The starting design was a 93-residue minibinder modelled against the trifolitoxin immunity protein from Alphaproteobacteria. All structures and effects reported here were computational predictions, not measurements.

Target sequence: MVGFEGAPRVVGDGFEEHDREVLTYTDGKVINPAPWSDEAIWKLGDLIRRLHEATATFRPPPDAVWRGWFGRSIGKADIICHCDAAPWNVISRHGNPVALIDWEAAGPVDRLTELAMIAWNNAQLYDDDVAERNRLPDIESRMRQVRLFAEGYCLAAPERHRLGYRIIEFAAESAANEVIEQGITPKTEHAPRVWGIAWQTRSVAWLLRNRSALERALV

Starting binder sequence: PEEMLFLAEGLSTDEAKRLFRELVALALAGSPERDAKIEEVAEVLARSPSQKRNFFFMARMAIIELEEDPDDPENRKLVEMLERLGEAVQRQR

The two are predicted to dock like this:
């Protein structure tokens, strides 16, 4: 783990967060953070690469127990890692990512699946009206950020080729998981309970409509 | 306010909805009990990564809407409460 900050120490049956004093450095708003700058999302890719390199040497106890998470079944788990590096779980200094928090979902994951989740959430690949309501940059800027994330990670060309589909796959599985978690049935009547499903499924449709741009960003 | 009703109804459990509604009432009243309630809600939100993500996404929209009238004292109280709630959730594991 030399050279990586914010990595957890292994305890008992899984990961545990790094020293909380290190994790208190947050200089942005948690709920309504500014979108990543191009520099910052490239650095996020670099941070995740260094994390994946560090976890490559990690050997969990044979009896480790991992929190259930729908993403573990997407692809073939080949690393042990964070699994929840969405914007609200990234600690920043001066607008640039420096550490991860909230390691409760940590566990086995397909490396490309984790990259897909991070790209989807951090480049905020959502439908146009959702993006407008959240004052996000235009589609060209957000697709550029997917490329910058992949470049900061140093993702090899064959994997960049596959990342676009994996992003779409992850978004679809996340929406399906939301149905289960929200207990949605034919009797569900309240729009707020279904909004989580709606914005995620609309993101899937948006990704499909824009898949050529996504593929070009990942060449 | 309508934004808070929308947020409450989007939470996945009756416990979370009840606690959040209580938090909204305490925040608007300027109650000294607000901060303790923030910690209760934060703990419940942190139990599920999906609920936490959906809540943060919806709360971001609510803050943007409330800040369209930033001089409204109720809006200021609600934005402050939401921002402190987000910090409290982040302090959870």
């Amino acid at each position: 783990m030399v050279g990586f900050e914010g990595a957890p120490r292994v305890v008992g049956d899984g990961f545990e967060e790094h020293d909380r004093e290190v994790l208190t450095y947050t200089d942005g708003k948690v709920i309504n953070p500014a979108p990543w700058s191009d520099e910052a999302i490239w650095k996020l890719g670099d941070l995740i690469r260094r994390l994946h390199e560090a976890t490559a040497t990690f050997r969990p106890p044979p009896d480790a127990v991992w929190r259930g998470w729908f993403g573990r079944s997407i692809g073939k788990a080949d690393i042990i890692c964070h699994c929840d590096a969405a914007p609200w779980n990234v600690i920043s200094r001066h607008g640039n990512p420096v550490a991860l928090i909230d390691w409760e979902a940590a566990g086995p994951v397909d490396r490309l699946t984790e990259l897909a989740m991070i790209a989807w959430n951090n480049a905020q690949l959502y439908d146009d009206d959702v993006a407008e309501r959240n004052r996000l940059p235009d589609i060209e800027s957000r697709m550029r950020q997917v490329r910058l994330f992949a470049e900061g990670y140093c993702l090899a060309a064959p994997e960049r080729h596959r990342l676009g589909y994996r992003i779409i796959e992850f978004a679809a599985e996340s929406a399906a998981n939301e149905v289960i978690e929200q207990g949605i049935t034919p009797k569900t009547e309240h729009a707020p309970r279904v909004w989580g499903i709606a914005w995620q499924t609309r993101s899937v449709a948006w990704l499909l409509r824009n898949r050529s741009a996504l593929e070009r960003a990942l060449v | 306010p309508e934004e808070m009703l929308f947020l409450a109804e989007g939470l996945s459990t009756d416990e979370a909805k009840r606690l959040f509604r209580e938090l909204v009432a305490l925040a608007l009243a300027g109650s000294p009990e607000r901060d303790a309630k923030i910690e209760e809600v934060a703990e419940v939100l942190a139990r599920s990564p999906s609920q936490k993500r959906n809540f943060f996404f919806m709360a971001r929209m609510a803050i943007i809407e409330l800040e369209e009238d930033p001089d409204d004292p109720e809006n200021r109280k609600l934005v402050e409460m939401l921002e402190r709630l987000g910090e409290a959730v982040q302090r959870q594991r």

The binder met the target mainly through its fourth helix. Binder F56, A59, R60 and I63 gathered around target loop residue I31, with R60 also hydrogen bonding to target N32 and Q124. Binder F57 lay against target Y126, V130 and W199, and binder M58 against target W195. Near the start of the helix, K52 formed a salt bridge with target D102, while F6 and E9 of the binder's first helix rested on target P192.

The first mutant changed R to Q at position 60, and predicted target binding diminished. The arginine had lain against target I31, N32 and N134 while making its hydrogen bonds; with glutamine, the binder could not be placed reliably. The shorter, neutral side chain probably could not span the same partners. The starting design remained the current lead.

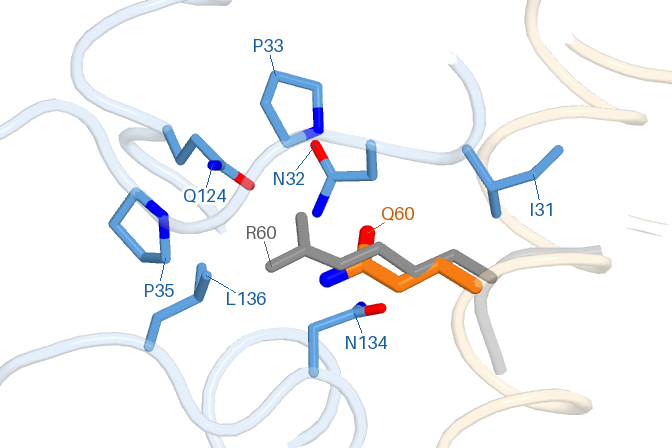
R to Q at binder position 60, with the old side chain in gray, the new one in orange, and target residues including I31, N32 and Q124 in blue. The close-ups each come from a single predicted structure, whose polar contacts are dashed; the description keeps to bonds found in a majority of the models.

Changing S to Q at position 12 likely gave a better binder than the current lead. This loop serine had only grazed target Q182, whereas glutamine came within marginal reach of target E181, Q182 and R193. Elsewhere, binder E83 gained contact with target I31 and a hydrogen bond to the N32 backbone, and binder R53 lost its bond to target S174. A longer polar side chain may suit this polar patch, although such light contacts explained little. The change was carried forward.

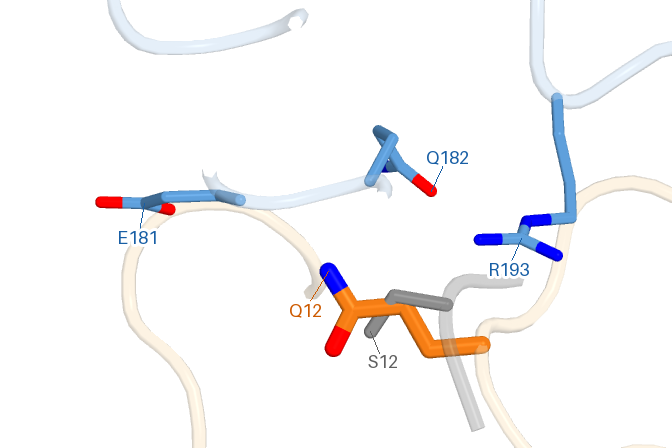
S to Q at binder position 12, beside target E181, Q182 and R193.

E to P at position 68 likely favored complex formation. The glutamate, in the loop after the fourth helix, had formed a salt bridge with target R135; proline merely brushed target R133 and R135. The binder shifted, bringing its N54 against target R193 and its F55 against target I31, while its F6 left target P192. Proline restricts the backbone, so the benefit may have come from loop shape. This mutant became the current lead.

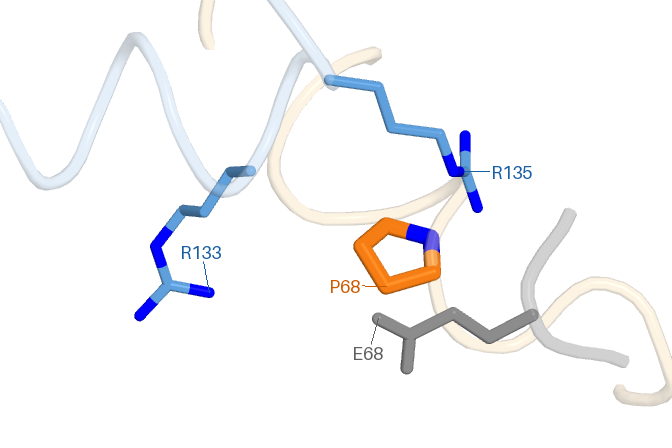
E to P at binder position 68, with target R133 and R135.

In the mutant with F to L at position 56, predicted target binding fell sharply. Leucine touched the same target residues as phenylalanine, I31 and W88, but the binder moved, and its N54, F55 and M61 lost their respective contacts with target R193, I31 and W195. The broad aromatic ring may have seated the fourth helix in a way the smaller leucine could not. F56 was retained.

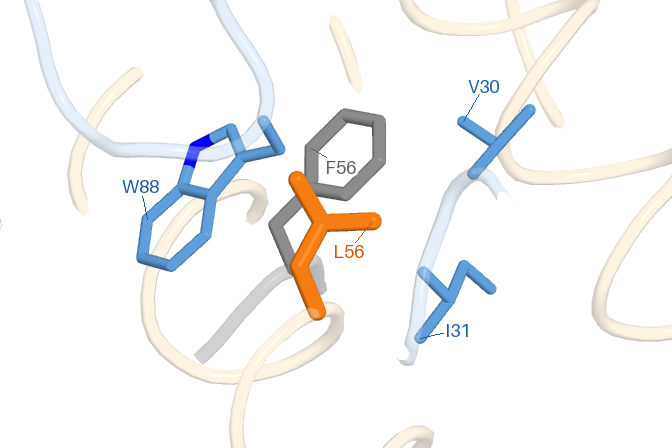
F to L at binder position 56, near target V30, I31 and W88.

Combining R to W at position 60 with E to N at position 65 likely made a much poorer binder than the current lead. Binder R60 had hydrogen bonded to target N32 and Q124, and binder E65 had formed a salt bridge with target R133. No dependable arrangement of the mutant complex emerged. Losing either charged side chain from the fourth helix could have mattered, and this pair did not separate them. Neither change was kept.

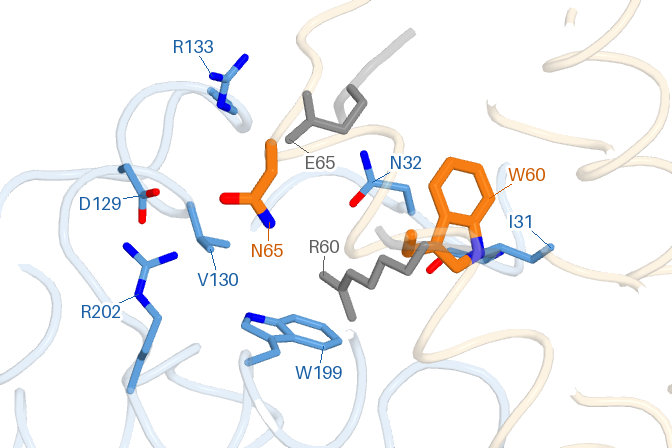
R to W at binder position 60 and E to N at position 65, overlaid on the earlier pose, with target I31, N32 and R133.

N to Y at position 54, together with M to W at position 61, likely favored formation of the complex. Tyrosine extended the asparagine's contact with target R193 to P192. Tryptophan lay against target W195 alone, where methionine had touched W195, G196 and W199. Backbone hydrogen bonds appeared from binder E9, L11 and S50 to target H190, R193 and Q182, respectively, while binder K52 lost its salt bridges to target D102 and E104. The added rings plausibly offered broad surfaces to this target helix, although neither could be credited alone. Both entered the current lead.

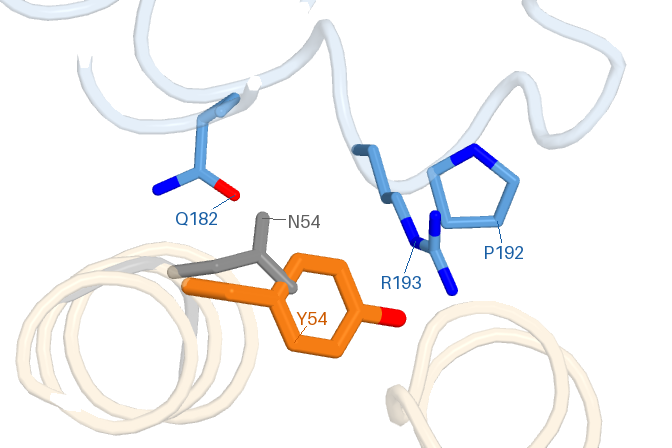
N to Y at binder position 54, with the old binder overlaid on the new pose beside target Q182, P192 and R193.

With R to S at position 60, modelled target binding was greatly diminished. Arginine had still rested on target I31 and N32 and bonded to N32 and Q124, but the serine mutant's placement was uncertain. As with glutamine, polarity alone apparently could not replace a long side chain tipped with hydrogen bond donors. The mutant was set aside.

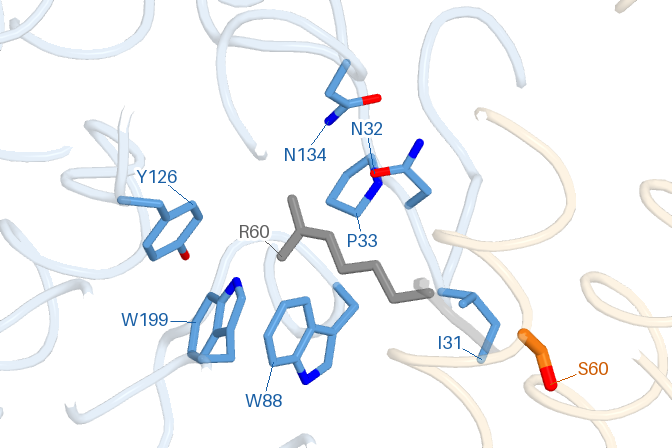
R to S at binder position 60, superimposed on the earlier pose near target I31, N32 and N134.

Y to R at position 54 likely produced a far poorer binder than the current lead. Tyrosine had lain against target P192 and R193; arginine stayed against R193 and hydrogen bonded to the backbone of both. The binder shifted, losing backbone bonds from its E9, G10 and L11 to target H190 and R193. A ring against target P192 may have supported that arrangement better than either arginine or the original asparagine. Y54 stayed.

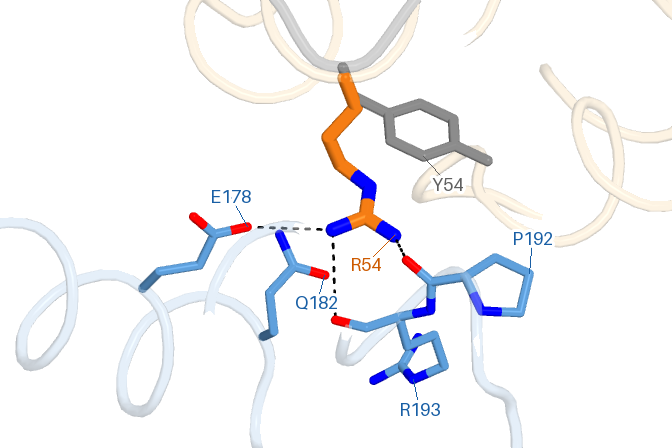
Y to R at binder position 54, with the old binder placed on the new pose among target E178, Q182, P192 and R193.

M to Q at position 58, paired with W to M at position 61, was predicted to strongly disfavor complex formation. Binder M58 had contacted target P192 and W195, and binder W61 had also covered W195. Both replacements only skimmed that tryptophan, and the repositioned binder lost the backbone bonds of its residues 9 to 11. Reduced nonpolar coverage of target W195 was a plausible cause, though each change's share was unresolved. Both were dropped.

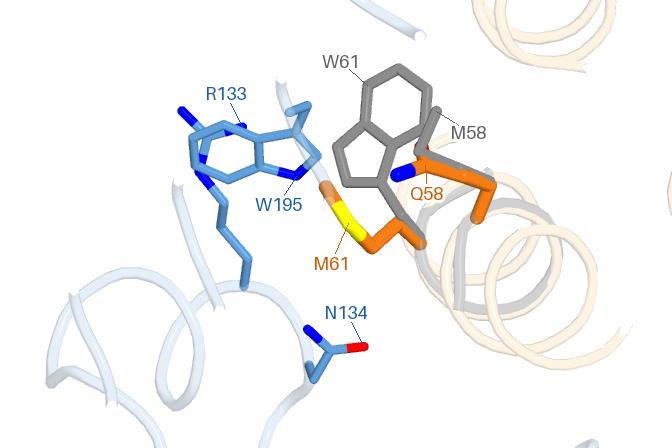
M to Q at binder position 58 and W to M at position 61, with the old binder on the new pose near target R133, N134 and W195.

The mutant carrying E to Y at position 67 showed much weaker predicted binding. At the end of the fourth helix, glutamate had made only glancing contact with target K29 and N32, and tyrosine found no consistent partner. The binder moved, and its E9, L11 and S50 lost their backbone bonds to the target. The local contacts did not explain so large an effect. E67 was kept.

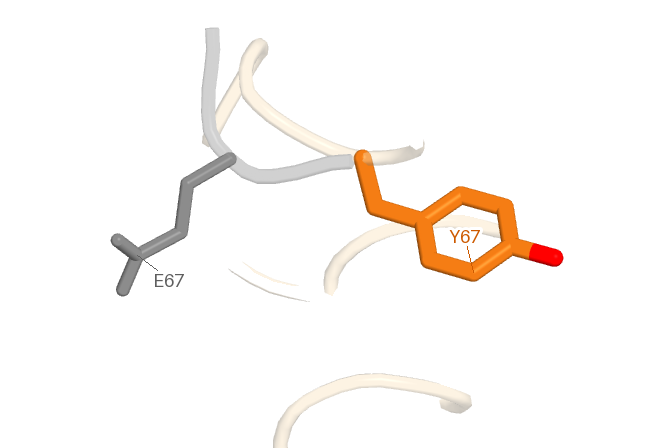
E to Y at binder position 67, with the old binder overlaid on the new pose and no target residue near enough to draw.

P to D at position 68 likely yielded a much poorer binder than the current lead. Proline had no persistent target contact, whereas aspartate restored the salt bridge to target R135. The pose nevertheless shifted, costing binder G10, L11 and S50 their backbone bonds to the target. Both acids tried here formed that bridge and fared worse than proline, suggesting that loop geometry mattered more than the charge pair. Proline remained.

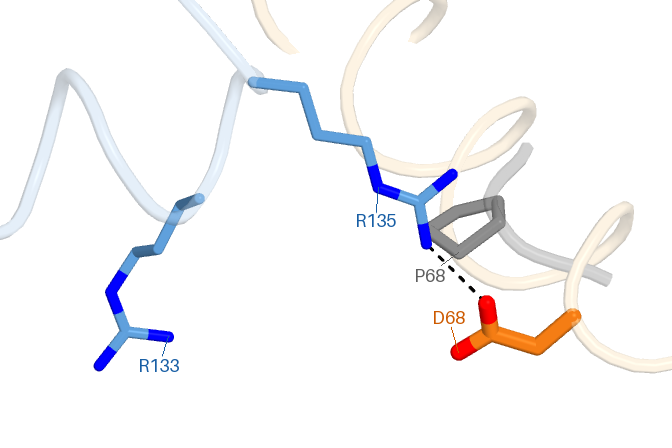
P to D at binder position 68, alongside target R133 and R135.

F to W at position 57 with Q to M at position 90 likely disfavored complex formation by a wide margin. Phenylalanine had fitted against target E178, G196, W199 and Q200; the larger tryptophan met Y126 and W199. In the binder's fifth helix, methionine exchanged glutamine's contact with target V30 and hydrogen bond to N89 for contact with target W88. Binder W61 also left target W195. Either the added bulk or the lost bond could have been responsible, and neither change was adopted.

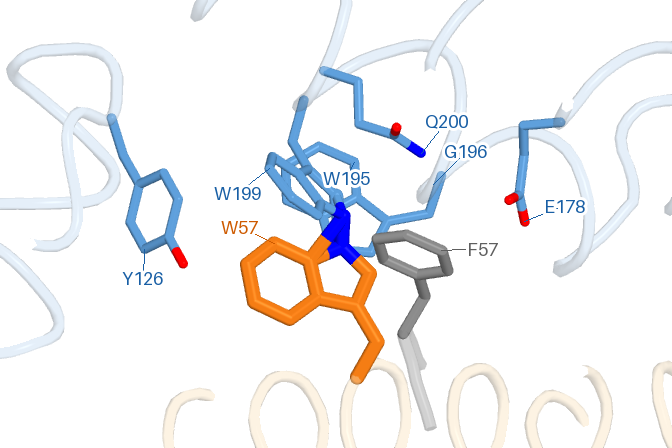
F to W at binder position 57, among target Y126, E178, G196, W199 and Q200.

When F to W at position 57 was instead paired with I to H at position 63, computed target binding again dropped steeply. Tryptophan now lay against target W88, V130 and W199, and histidine held none of the isoleucine's contacts with target I31 and N32. The binder shifted and lost the backbone bonds of its residues 9 to 11. The shared tryptophan was suspect but had not been tested alone, and the more polar histidine may have suited target I31 poorly. The current lead was unchanged.

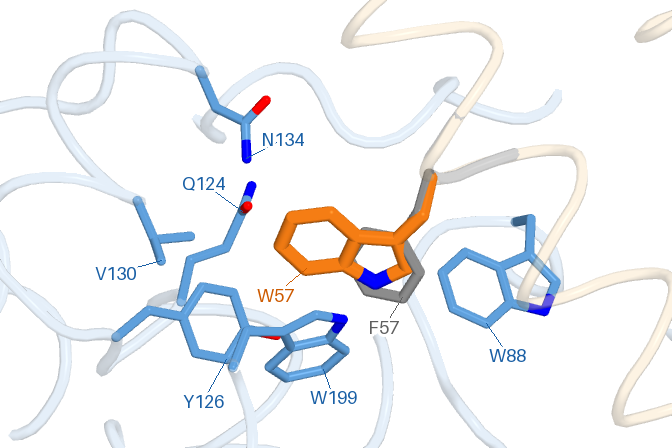
F to W at binder position 57, with the old binder superimposed on the new pose near target W88, V130 and W199.

R to W at position 60, on its own, likely gave a far poorer binder than the current lead. No trustworthy placement on the target was obtained. Tryptophan offered bulk, but presumably could not reproduce arginine's flexible reach to target N32 and Q124. This change was thus damaging even with binder E65 intact, and R60 was retained.

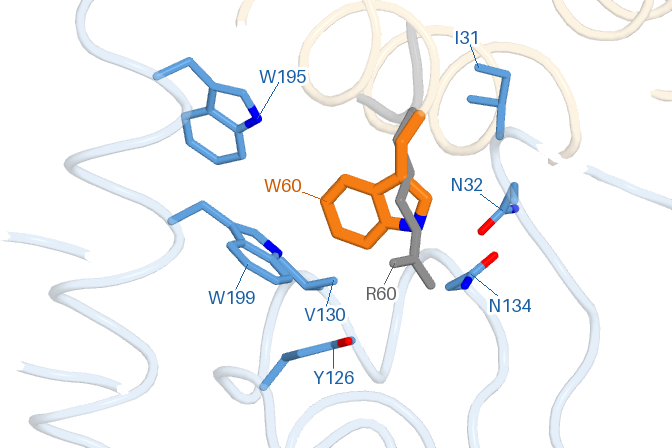
R to W at binder position 60, overlaid on the earlier pose with target I31, N32, Y126 and N134.

Q to V at position 90 was predicted to heavily disfavor complex formation. Valine kept contact with target V30 and added I101, but could not make glutamine's hydrogen bond to target N89. Binder M58, R60 and W61 also lost packing against target P192, I31 and W195, respectively. Consistent with the earlier methionine mutant, this site seemed to prefer a polar amide to added nonpolar contact. Q90 stayed.

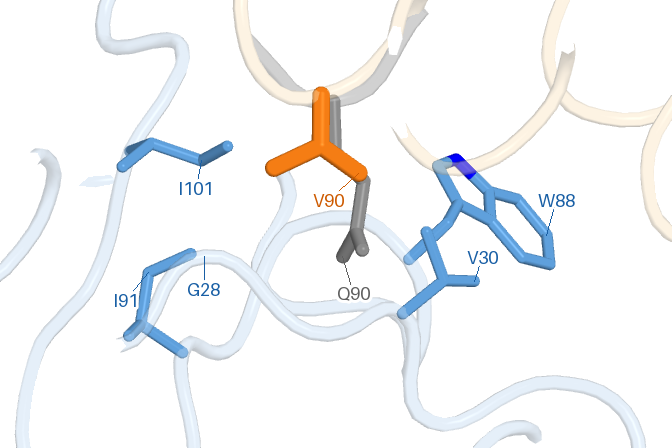
Q to V at binder position 90, with the old binder placed on the new pose beside target V30, W88 and I101.

In the mutant combining S to A at position 50 and E to L at position 83, expected target binding was greatly reduced. Alanine touched target E181, and the serine's backbone bond to target Q182 was gone. Leucine retained contact with target I31 but lost the glutamate's contact with K29 and its hydrogen bonds to the backbone of target V30, I31 and N32. The pose also shifted. Losing a polar grip on this target loop may have contributed, although the changes were not tested separately. Neither was carried forward.

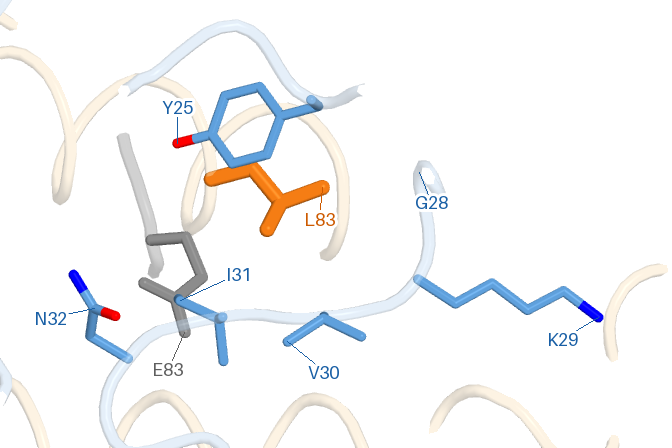
E to L at binder position 83, next to target K29, V30, I31 and N32.

The best design overall carried S to Q at position 12, N to Y at position 54, M to W at position 61 and E to P at position 68. It was predicted to bind far better than the starting design, and its interface was modelled with confidence.

Final binder sequence: PEEMLFLAEGLQTDEAKRLFRELVALALAGSPERDAKIEEVAEVLARSPSQKRYFFFMARWAIIELEPDPDDPENRKLVEMLERLGEAVQRQR

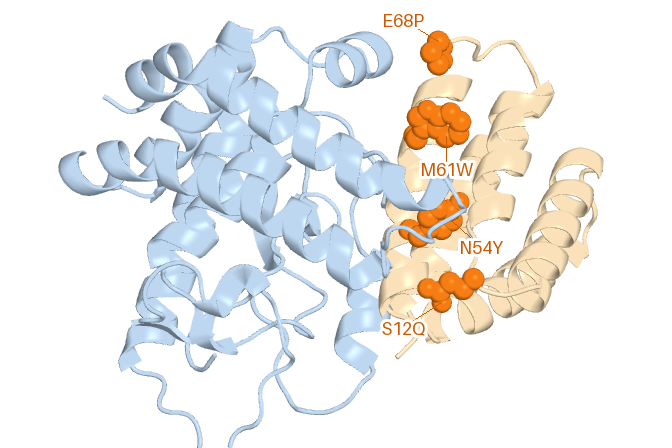
The whole final complex, with the target in pale blue, the binder in pale orange and side chains differing from the start as orange spheres.

Taken together, the predictions favored a binder whose fourth helix joined the target loop around I31 to the target helix spanning P192 to Q200. At the loop, they favored aromatic F56 and long, hydrogen bonding R60 in the binder, supported by the amide of binder Q90 at target N89. At the helix, they favored aromatic Y54 against target P192 and R193. Evidence from paired changes alone supported nonpolar M58 and W61 over target W195, phenylalanine at binder position 57, aliphatic I63, and polar S50 and E83. At the binder's periphery, Q12, E67 and P68 were preferred despite little direct contact.

The predictions argued against replacing binder R60 with shorter polar or bulky aromatic residues, removing the ring at position 54 or 56, making position 90 nonpolar, or placing tyrosine at 67 or an acid at 68. An added salt bridge to target R135 or D102 was no assurance of improvement. The favored pose instead let the backbone of binder residues 9 to 11 hydrogen bond to target H190 and R193.